# Tuning a two-helix minibinder against a DUF1641 protein

The surface covered by this binder lay mostly on the helices of a DUF1641 domain-containing protein from Enterobacterales. It included a hydrophobic patch of methionine, tryptophan and leucine, a neighbouring run of glutamates, and loops carrying further acidic side chains. The binder was a minibinder of 86 residues.

Target sequence: MPAADIDVMWTKLLKEDAGSRKMILEEIHELIRDGEIETAKGMLRTLIKVTCGFPAISNEVGRNSKSIMRMLSPDTDPGVKAFMAVVKAAERQSLKML

Starting binder sequence: SLSIEELKPILPVLEVMISVLVLMRMILMALEKEAEEEGDEEAKAILKTLRKILDKVSRIVLRAYYRTQVELKKKIEEEEEEEEEQ

This is the structural model for those sequences.
Amino acid sequence: MPAADIDVMWTKLLKEDAGSRKMILEEIHELIRDGEIETAKGMLRTLIKVTCGFPAISNEVGRNSKSIMRMLSPDTDPGVKAFMAVVKAAERQSLKML
Amino acid sequence: SLSIEELKPILPVLEVMISVLVLMRMILMALEKEAEEEGDEEAKAILKTLRKILDKVSRIVLRAYYRTQVELKKKIEEEEEEEEEQ
């Protein structure tokens, strides 16, 4: 099976299935609770990329997309309020999707 | 602690596992939709249970995948920093 077909299915699944988005969000929250912030960033980047996109997050939290992408980059140390605002925005955007 | 050479081959395996899990979830979604349209409440309950089990497995595999990515990137950056300091 070509990788492109699997990537299309992955994107389609997360866009069309609220249960899948909820599953990933629950895992992100558990990782944050456990202090595994770098791992949570990776999942969060994927979720945003394949669902609402960084511009939607930018609009909601009032930060430009480049700043948000840097915040979620490996080994950056964002302020906890700013980071959690992005997490909550991703959650709200995921709930808006049908 | 695993080396770069031990971590690198783990990522493709986890990627294949994730791809299989995504495909399985899409199949379950189609079966759940069919059960809903037919009003088959027993099938719906069974399929929901299977989806919950699949989601638990999926969370384990996804966590392993992203943890491996983080560890591999960290080790590569540590080697690059050590080389620059020499």
């Amino acid at each position: 099976m070509p990788a492109a077909d699997i990537d299309v299915m992955w994107t389609k699944l997360l866009k069309e299935d609220a249960g899948s988005r909820k599953m990933i969000l629950e895992e992100i929250h558990e990782l944050i609770r456990d202090g595994e912030i770098e791992t949570a960033k990776g999942m969060l980047r994927t979720l945003i990329k394949v669902t609402c996109g960084f511009p939607a997050i930018s609009n909601e939290v009032g930060r430009n997309s480049k700043s948000i992408m840097r915040m979620l980059s490996p080994d950056t140390d964002p302020g906890v309020k700013a980071f959690m605002a992005v997490v909550k925005a991703a959650e709200r955007q995921s709930l808006k999707m049908l | 602690s695993l080396s770069i050479e031990e971590l690198k081959p783990i990522l493709p395996v986890l990627e294949v596992m994730i791809s299989v899990l995504v495909l399985m979830r899409m199949i379950l979604m189609a079966l759940e939709k069919e059960a809903e349209e037919e009003g088959d409440e027993e099938a719906k309950a069974i399929l929901k249970t299977l989806r919950k089990i699949l989601d638990k497995v999926s969370r384990i595999v996804l966590r392993a995948y992203y943890r491996t990515q983080v560890e591999l990137k960290k080790k590569i950056e540590e080697e690059e920093e050590e080389e620059e300091e020499q």

The structures were computed, and every gain, loss or tie in binding was a prediction rather than a measurement.

At the start, the binder's first helix lay against target M9, W10 and L13, while its second ran past target M23, E27 and M43 toward D75. Each variant below carried several binder mutations, made on the best design so far and compared with it.

## 1. L62D and Y66L

The modelled interface deteriorated sharply with L62D and Y66L. Binder L62 had rested against target W10, whereas aspartate only grazed that ring and its hydrophobic neighbours. Binder Y66 had lain over target G42 and M43 and hydrogen-bonded to T46; leucine reached T39 and M43 but lost the bond. A charge in greasy surroundings and a missing hydroxyl were both plausible costs.

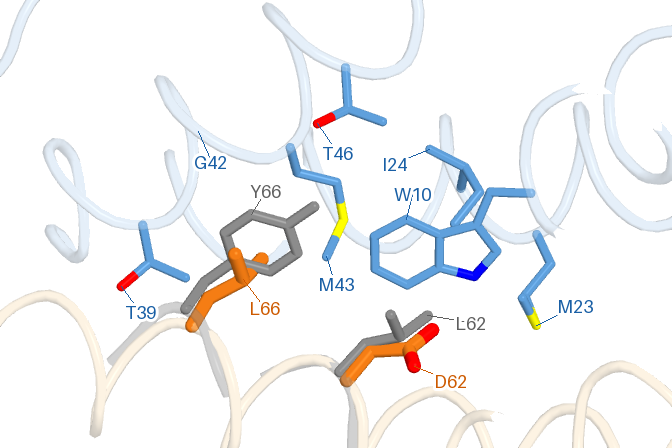
Binder L62D and Y66L near target W10, M43 and T46, with old side chains in gray, new ones in orange and target residues in blue. In every panel, a dashed line is a polar contact in that particular model; the text goes by what most predictions agree on, which may be fewer bonds.

## 2. S19Y and Y66Q

S19Y with Y66Q gave a much poorer predicted binder. Binder S19 had hardly reached target I6, and the bulkier tyrosine settled against M9. Glutamine at binder position 66 kept contact with target G42 and M43, but offered no ring and made no hydrogen bond to T46. That loss may have outweighed the new contact, or tyrosine may have been too large for position 19.

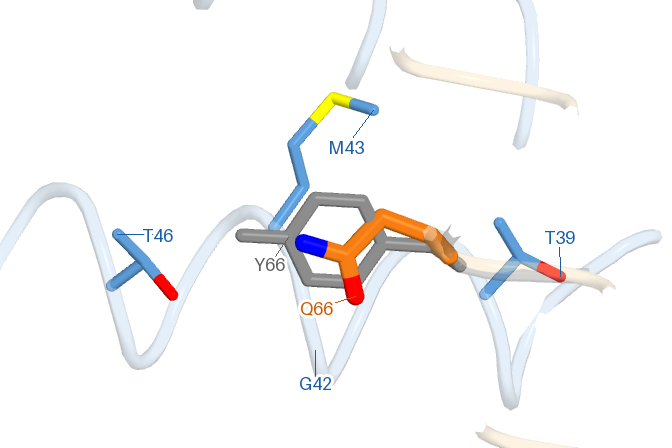
Binder Y66Q beside target T39, G42, M43 and T46.

## 3. D55L, R59H and L62M

Together, D55L, R59H and L62M were expected to reduce affinity greatly. Binder L55 added target S20 to the existing M23 contact, and binder M62 added target L13 to W10. However, binder R59 had formed salt bridges with target E26, E27 and E30, which the shorter, mostly neutral histidine replaced with a hydrogen bond to E27. Losing the positive charge seemed the likeliest cause.

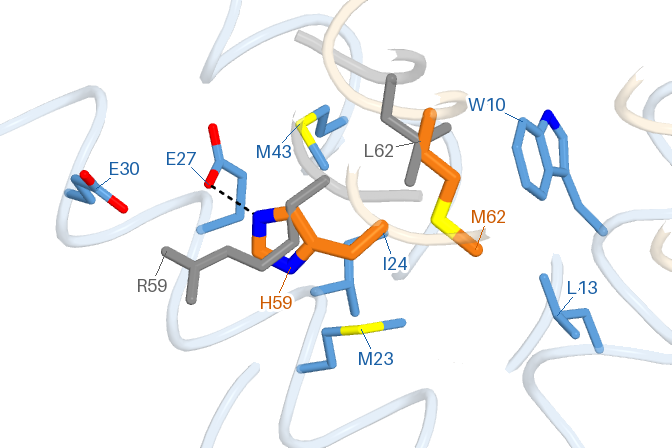
Binder R59H and L62M among target W10, L13, M23, E27 and E30.

## 4. R25G, L62D and E77A

The variant carrying R25G, L62D and E77A was expected to be a far weaker binder. It could not be placed reliably on the target, so its contacts were unknown. Glycine, which also tends to destabilize helices, removed the side chain that had reached target L13, D17 and S20. Aspartate again replaced the leucine beside target W10. Either could have outweighed any relief from removing binder E77, whose charge had sat near the like charge of target D75.

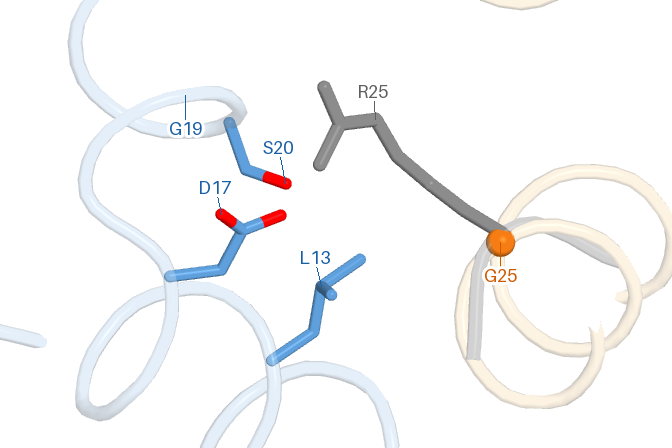
Binder R25G, laid onto the earlier design's pose, near target L13, D17 and S20.

## 5. V22I and K73H

With V22I and K73H, the modelled interface improved. Binder I22 touched the same target residues as valine, M9, W10 and L13, and its extra carbon may have filled that hydrophobic patch more closely. Binder H73 retained lysine's contact with target P74 and added a hydrogen bond to D75. Either could have supplied the gain, and both were carried forward in the new best design so far.

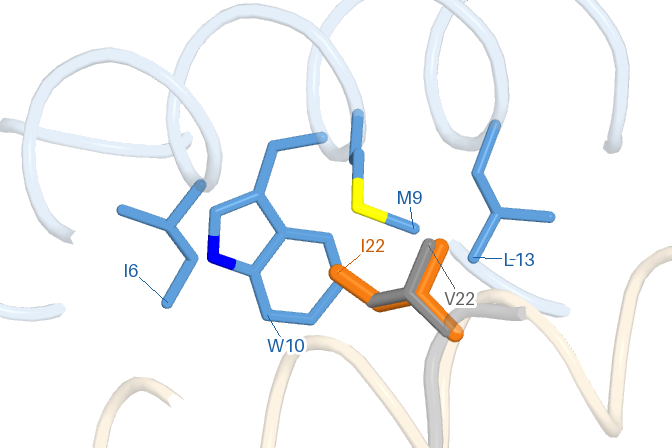
Binder V22I against target I6, M9, W10 and L13.

## 6. S58T and R67Q

S58T and R67Q left predicted binding essentially unchanged and were not kept. Threonine at binder position 58 met target M23 just as serine had. Binder Q67 gave up arginine's salt bridge to target E36 and leaned on T39, while binder R63 gained a bridge to target D34. The E36 bridge therefore appeared dispensable, at least with these replacements available.

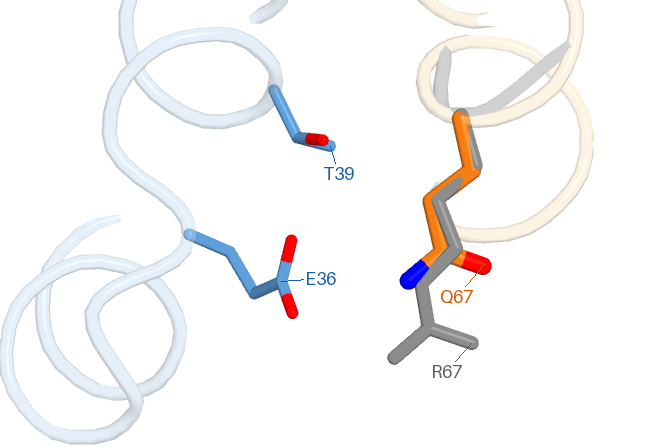
Binder R67Q beside target E36 and T39.

## 7. S19A and L23T

The pair S19A and L23T made neither a better nor a poorer predicted binder. In the best design so far, binder S19 touched target M9, and alanine did the same. Binder L23 now only brushed M9, and threonine stayed similarly distant from target M9 and M1. With little contact gained or lost, the tie was unsurprising, and neither mutation was retained.

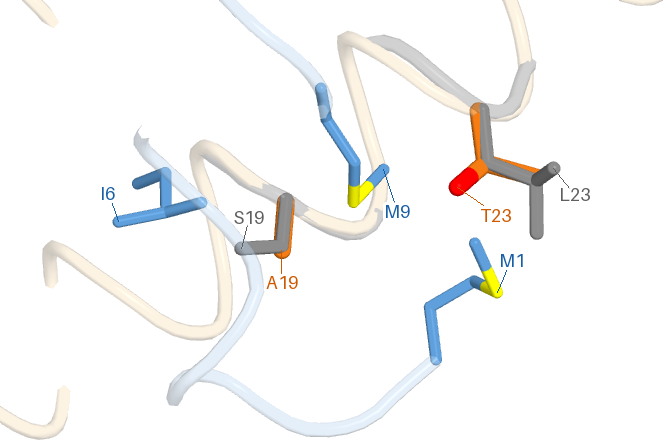
Binder S19A and L23T near target M1, I6 and M9.

## 8. E15N and R63E

Predicted affinity fell steeply with E15N and R63E, and no dependable arrangement of the complex emerged. Binder E15 had touched target P2, while binder R63 had lain along target L31 and formed a salt bridge with E27. Reversing that charge would have pointed a carboxylate at the target's glutamates. Repulsion was thus a reasonable explanation, although a cost from E15N could not be excluded.

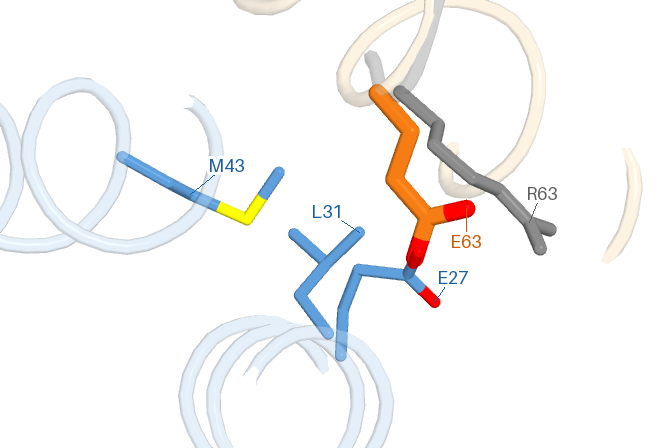
Binder R63E, laid onto the earlier design's pose, near target E27, L31 and M43.

## 9. M26Q, D55V and R59H

Combining M26Q, D55V and R59H produced a much poorer predicted binder. Binder position 26 traded contact with target K12 for a hydrogen bond to D17, and binder V55 kept the contact with target M23. Histidine at binder position 59 again hydrogen-bonded to target E27 in place of arginine's salt bridges. The repeat strengthened the case for a cation there, though binder I22 also lost its hold on target M9 and W10.

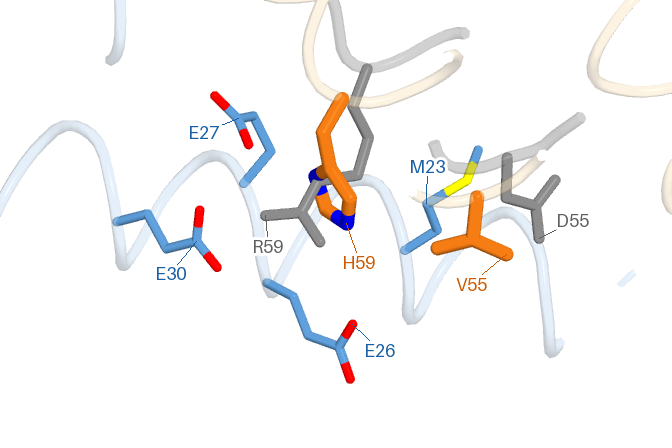
Binder R59H and D55V facing target M23, E26, E27 and E30.

## 10. E15P and R67K

The modelled interface deteriorated after E15P and R67K. Binder K67 preserved the salt bridge with target E36. Proline at binder position 15 lost the contact with target P2 and only skimmed I6. Since proline lacks the backbone hydrogen used in helical hydrogen bonds, it may have disturbed the first helix, making it the likelier source of the loss.

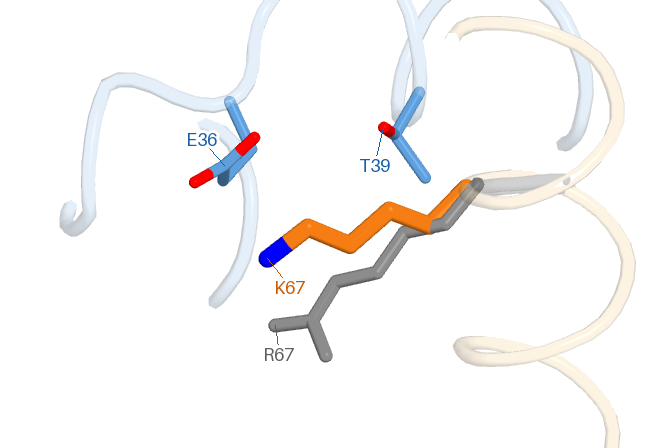
Binder R67K beside target E36 and T39.

## 11. Y66F and V70I

Y66F and V70I were expected to reduce affinity. Binder I70 touched target E38, as valine had. Binder F66 still covered target G42 and M43 and touched T46, but without a hydroxyl it could not hydrogen-bond to that threonine. This suggested that tyrosine contributed through its hydroxyl as well as its ring, although V70I was not tested separately.

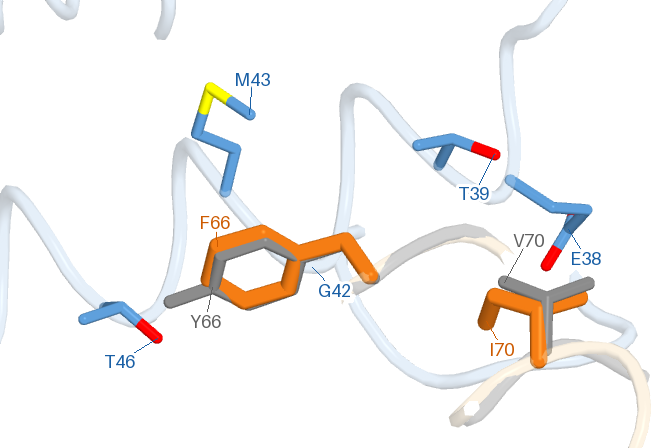
Binder Y66F and V70I near target E38, G42, M43 and T46.

## 12. R59K and R63F

Predicted binding held steady with R59K and R63F, so neither was adopted. Binder K59 maintained salt bridges to target E26 and E30, consistent with positive charge mattering more than arginine itself. Binder F63 surrendered the bridge to target E27 but lay against L31, E36 and T39. Position 63 apparently could do without its charge when a ring supplied other contacts.

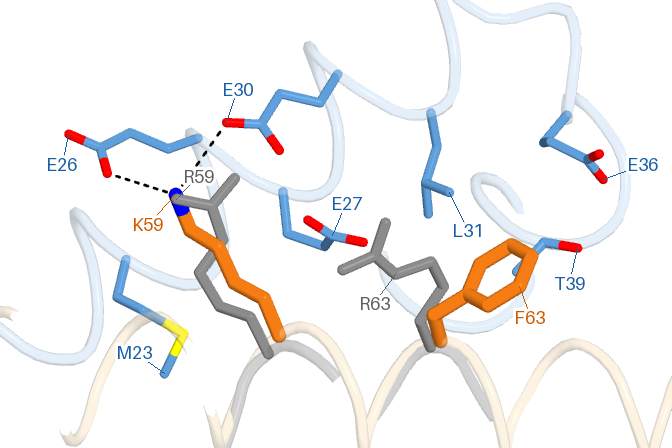
Binder R59K and R63F among target E26, E27, E30, L31, E36 and T39.

## 13. S19A, E34K and E77K

A better predicted binder came from S19A, E34K and E77K. Binder position 19 shifted its contact from target M9 to M1, and position 34 had no consistent partner before or after. Binder K77 turned a like-charge encounter with target D75 into a salt bridge, the most plausible source of the gain. Elsewhere, binder R51 took over from R25 in pairing with target D17. All three mutations entered the best design so far.

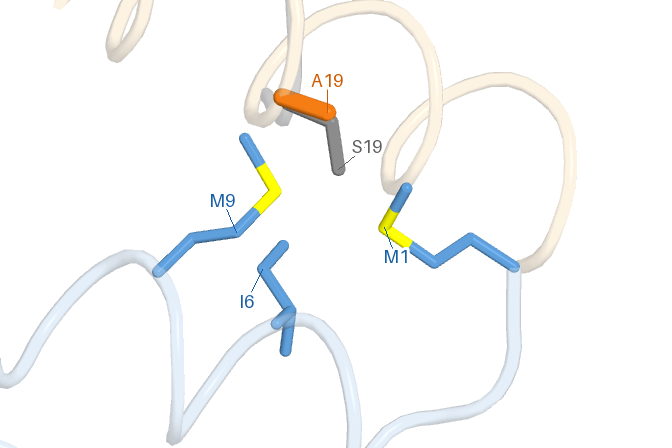
Binder S19A near target M1, I6 and M9.

## 14. R25N and R51L

The variant with R25N and R51L was expected to be a weaker binder. Binder N25 kept arginine's contact with target L13 and its hydrogen bond to S20, and added a hydrogen bond to D17. Binder L51, however, lost the salt bridge to target D17 and found no lasting substitute. Leaving that aspartate without a positive partner may have cost more than the new bond returned.

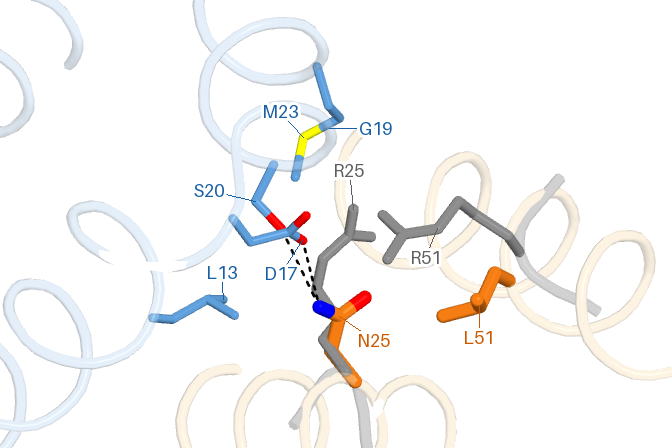
Binder R25N and R51L near target L13, D17 and S20.

## 15. I18T, I22L and R59A

I18T, I22L and R59A made the modelled interface deteriorate severely. Binder T18 still met target W10, though with less hydrophobic surface than isoleucine. Binder L22 kept target W10 and L13 but let go of M9. Binder A59 touched only target E27 and lost all of arginine's salt bridges. This fitted the earlier results at position 59, but the first-helix mutations may have shared the blame.

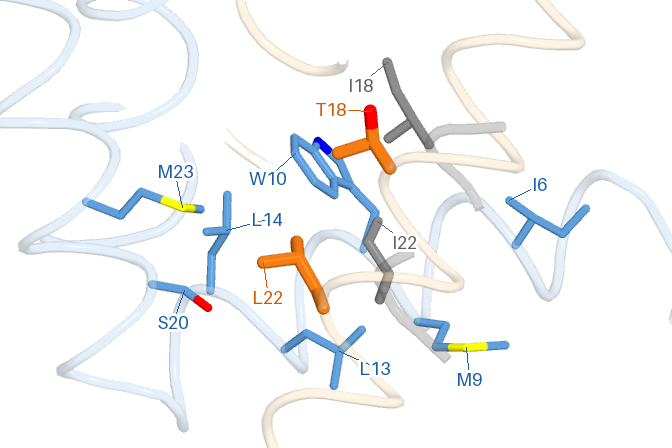
Binder I22L and I18T against target M9, W10 and L13.

## 16. A19T, L62F and Y66V

Affinity was expected to drop with A19T, L62F and Y66V. The binder shifted on the target, and its T19 moved away from target M1 to contact I6, M9 and W10, forming hydrogen bonds. Binder F62 added target I24 to leucine's contacts with W10 and M23, while binder V66 gained target T39 but lost the hydrogen bond to T46. The larger side chains at 19 and 62 may have displaced the helices, and the lost tyrosine was probably a further cost.

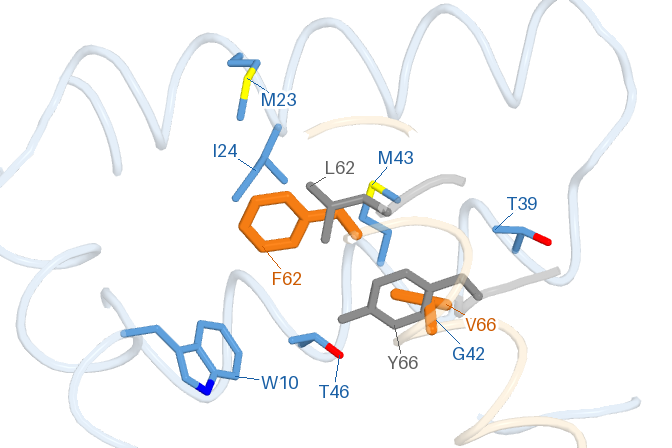
Binder L62F and Y66V among target W10, M23, I24, M43 and T46.

## 17. R25L and M29V

R25L and M29V were expected to enhance affinity, and both were kept. Binder L25 stayed against target L13 but lost arginine's hydrogen bond to S20. Binder V29 retained contact with target D17 and withdrew from E16, which gained a salt bridge from binder K33. The contacts did not fully explain the gain. Leucine may have suited L13 better, with binder R51 already available to pair with D17.

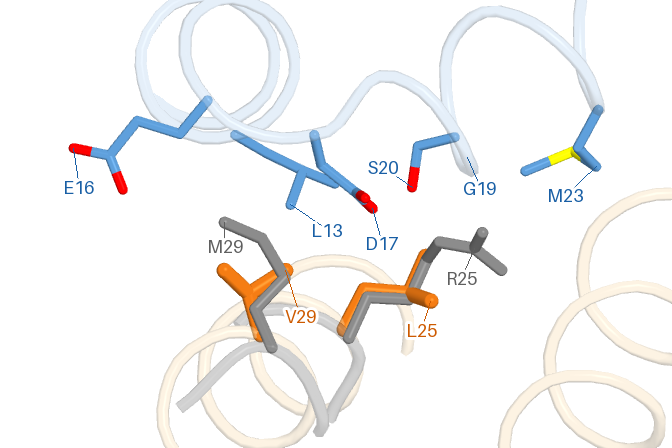
Binder R25L and M29V near target L13, E16, D17 and S20.

## The final design

Variant 17 was the best overall, a far better predicted binder than the start, with a confidently modelled interface. It carried S19A, V22I, R25L, M29V, E34K, K73H and E77K.

Final binder sequence: SLSIEELKPILPVLEVMIAVLILMLMILVALEKKAEEEGDEEAKAILKTLRKILDKVSRIVLRAYYRTQVELHKKIKEEEEEEEEQ

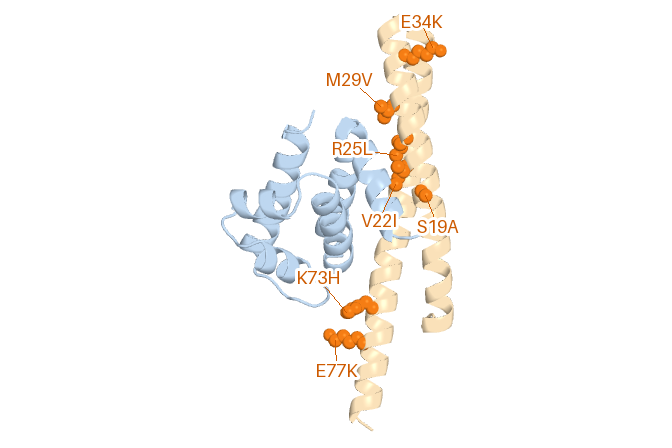
The whole final complex, with the target in pale blue, the binder in pale orange and side chains that differ from the start as orange spheres.

## What this target wants from a binder

Because mutations always came in groups, the preferences at single positions remained inferences. Over target M9, W10 and L13, the predictions favored hydrophobic binder side chains: isoleucine at 18 and 22, leucine at 25 and 62, and a small residue at 19. They also favored tyrosine at binder position 66, with its ring over target G42 and M43 and its hydroxyl bonded to T46.

Against the acidic surface, the predictions favored arginine or lysine at binder position 59, facing target E26, E27 and E30. They also favored binder R51 opposite target D17, and binder H73 and K77 near target D75. Binder position 63 tolerated phenylalanine, and position 67 tolerated glutamine.

The predictions argued against acidic side chains at binder positions 62 and 63, removing the charge at 59, replacing Y66, and placing proline at 15 or glycine at 25.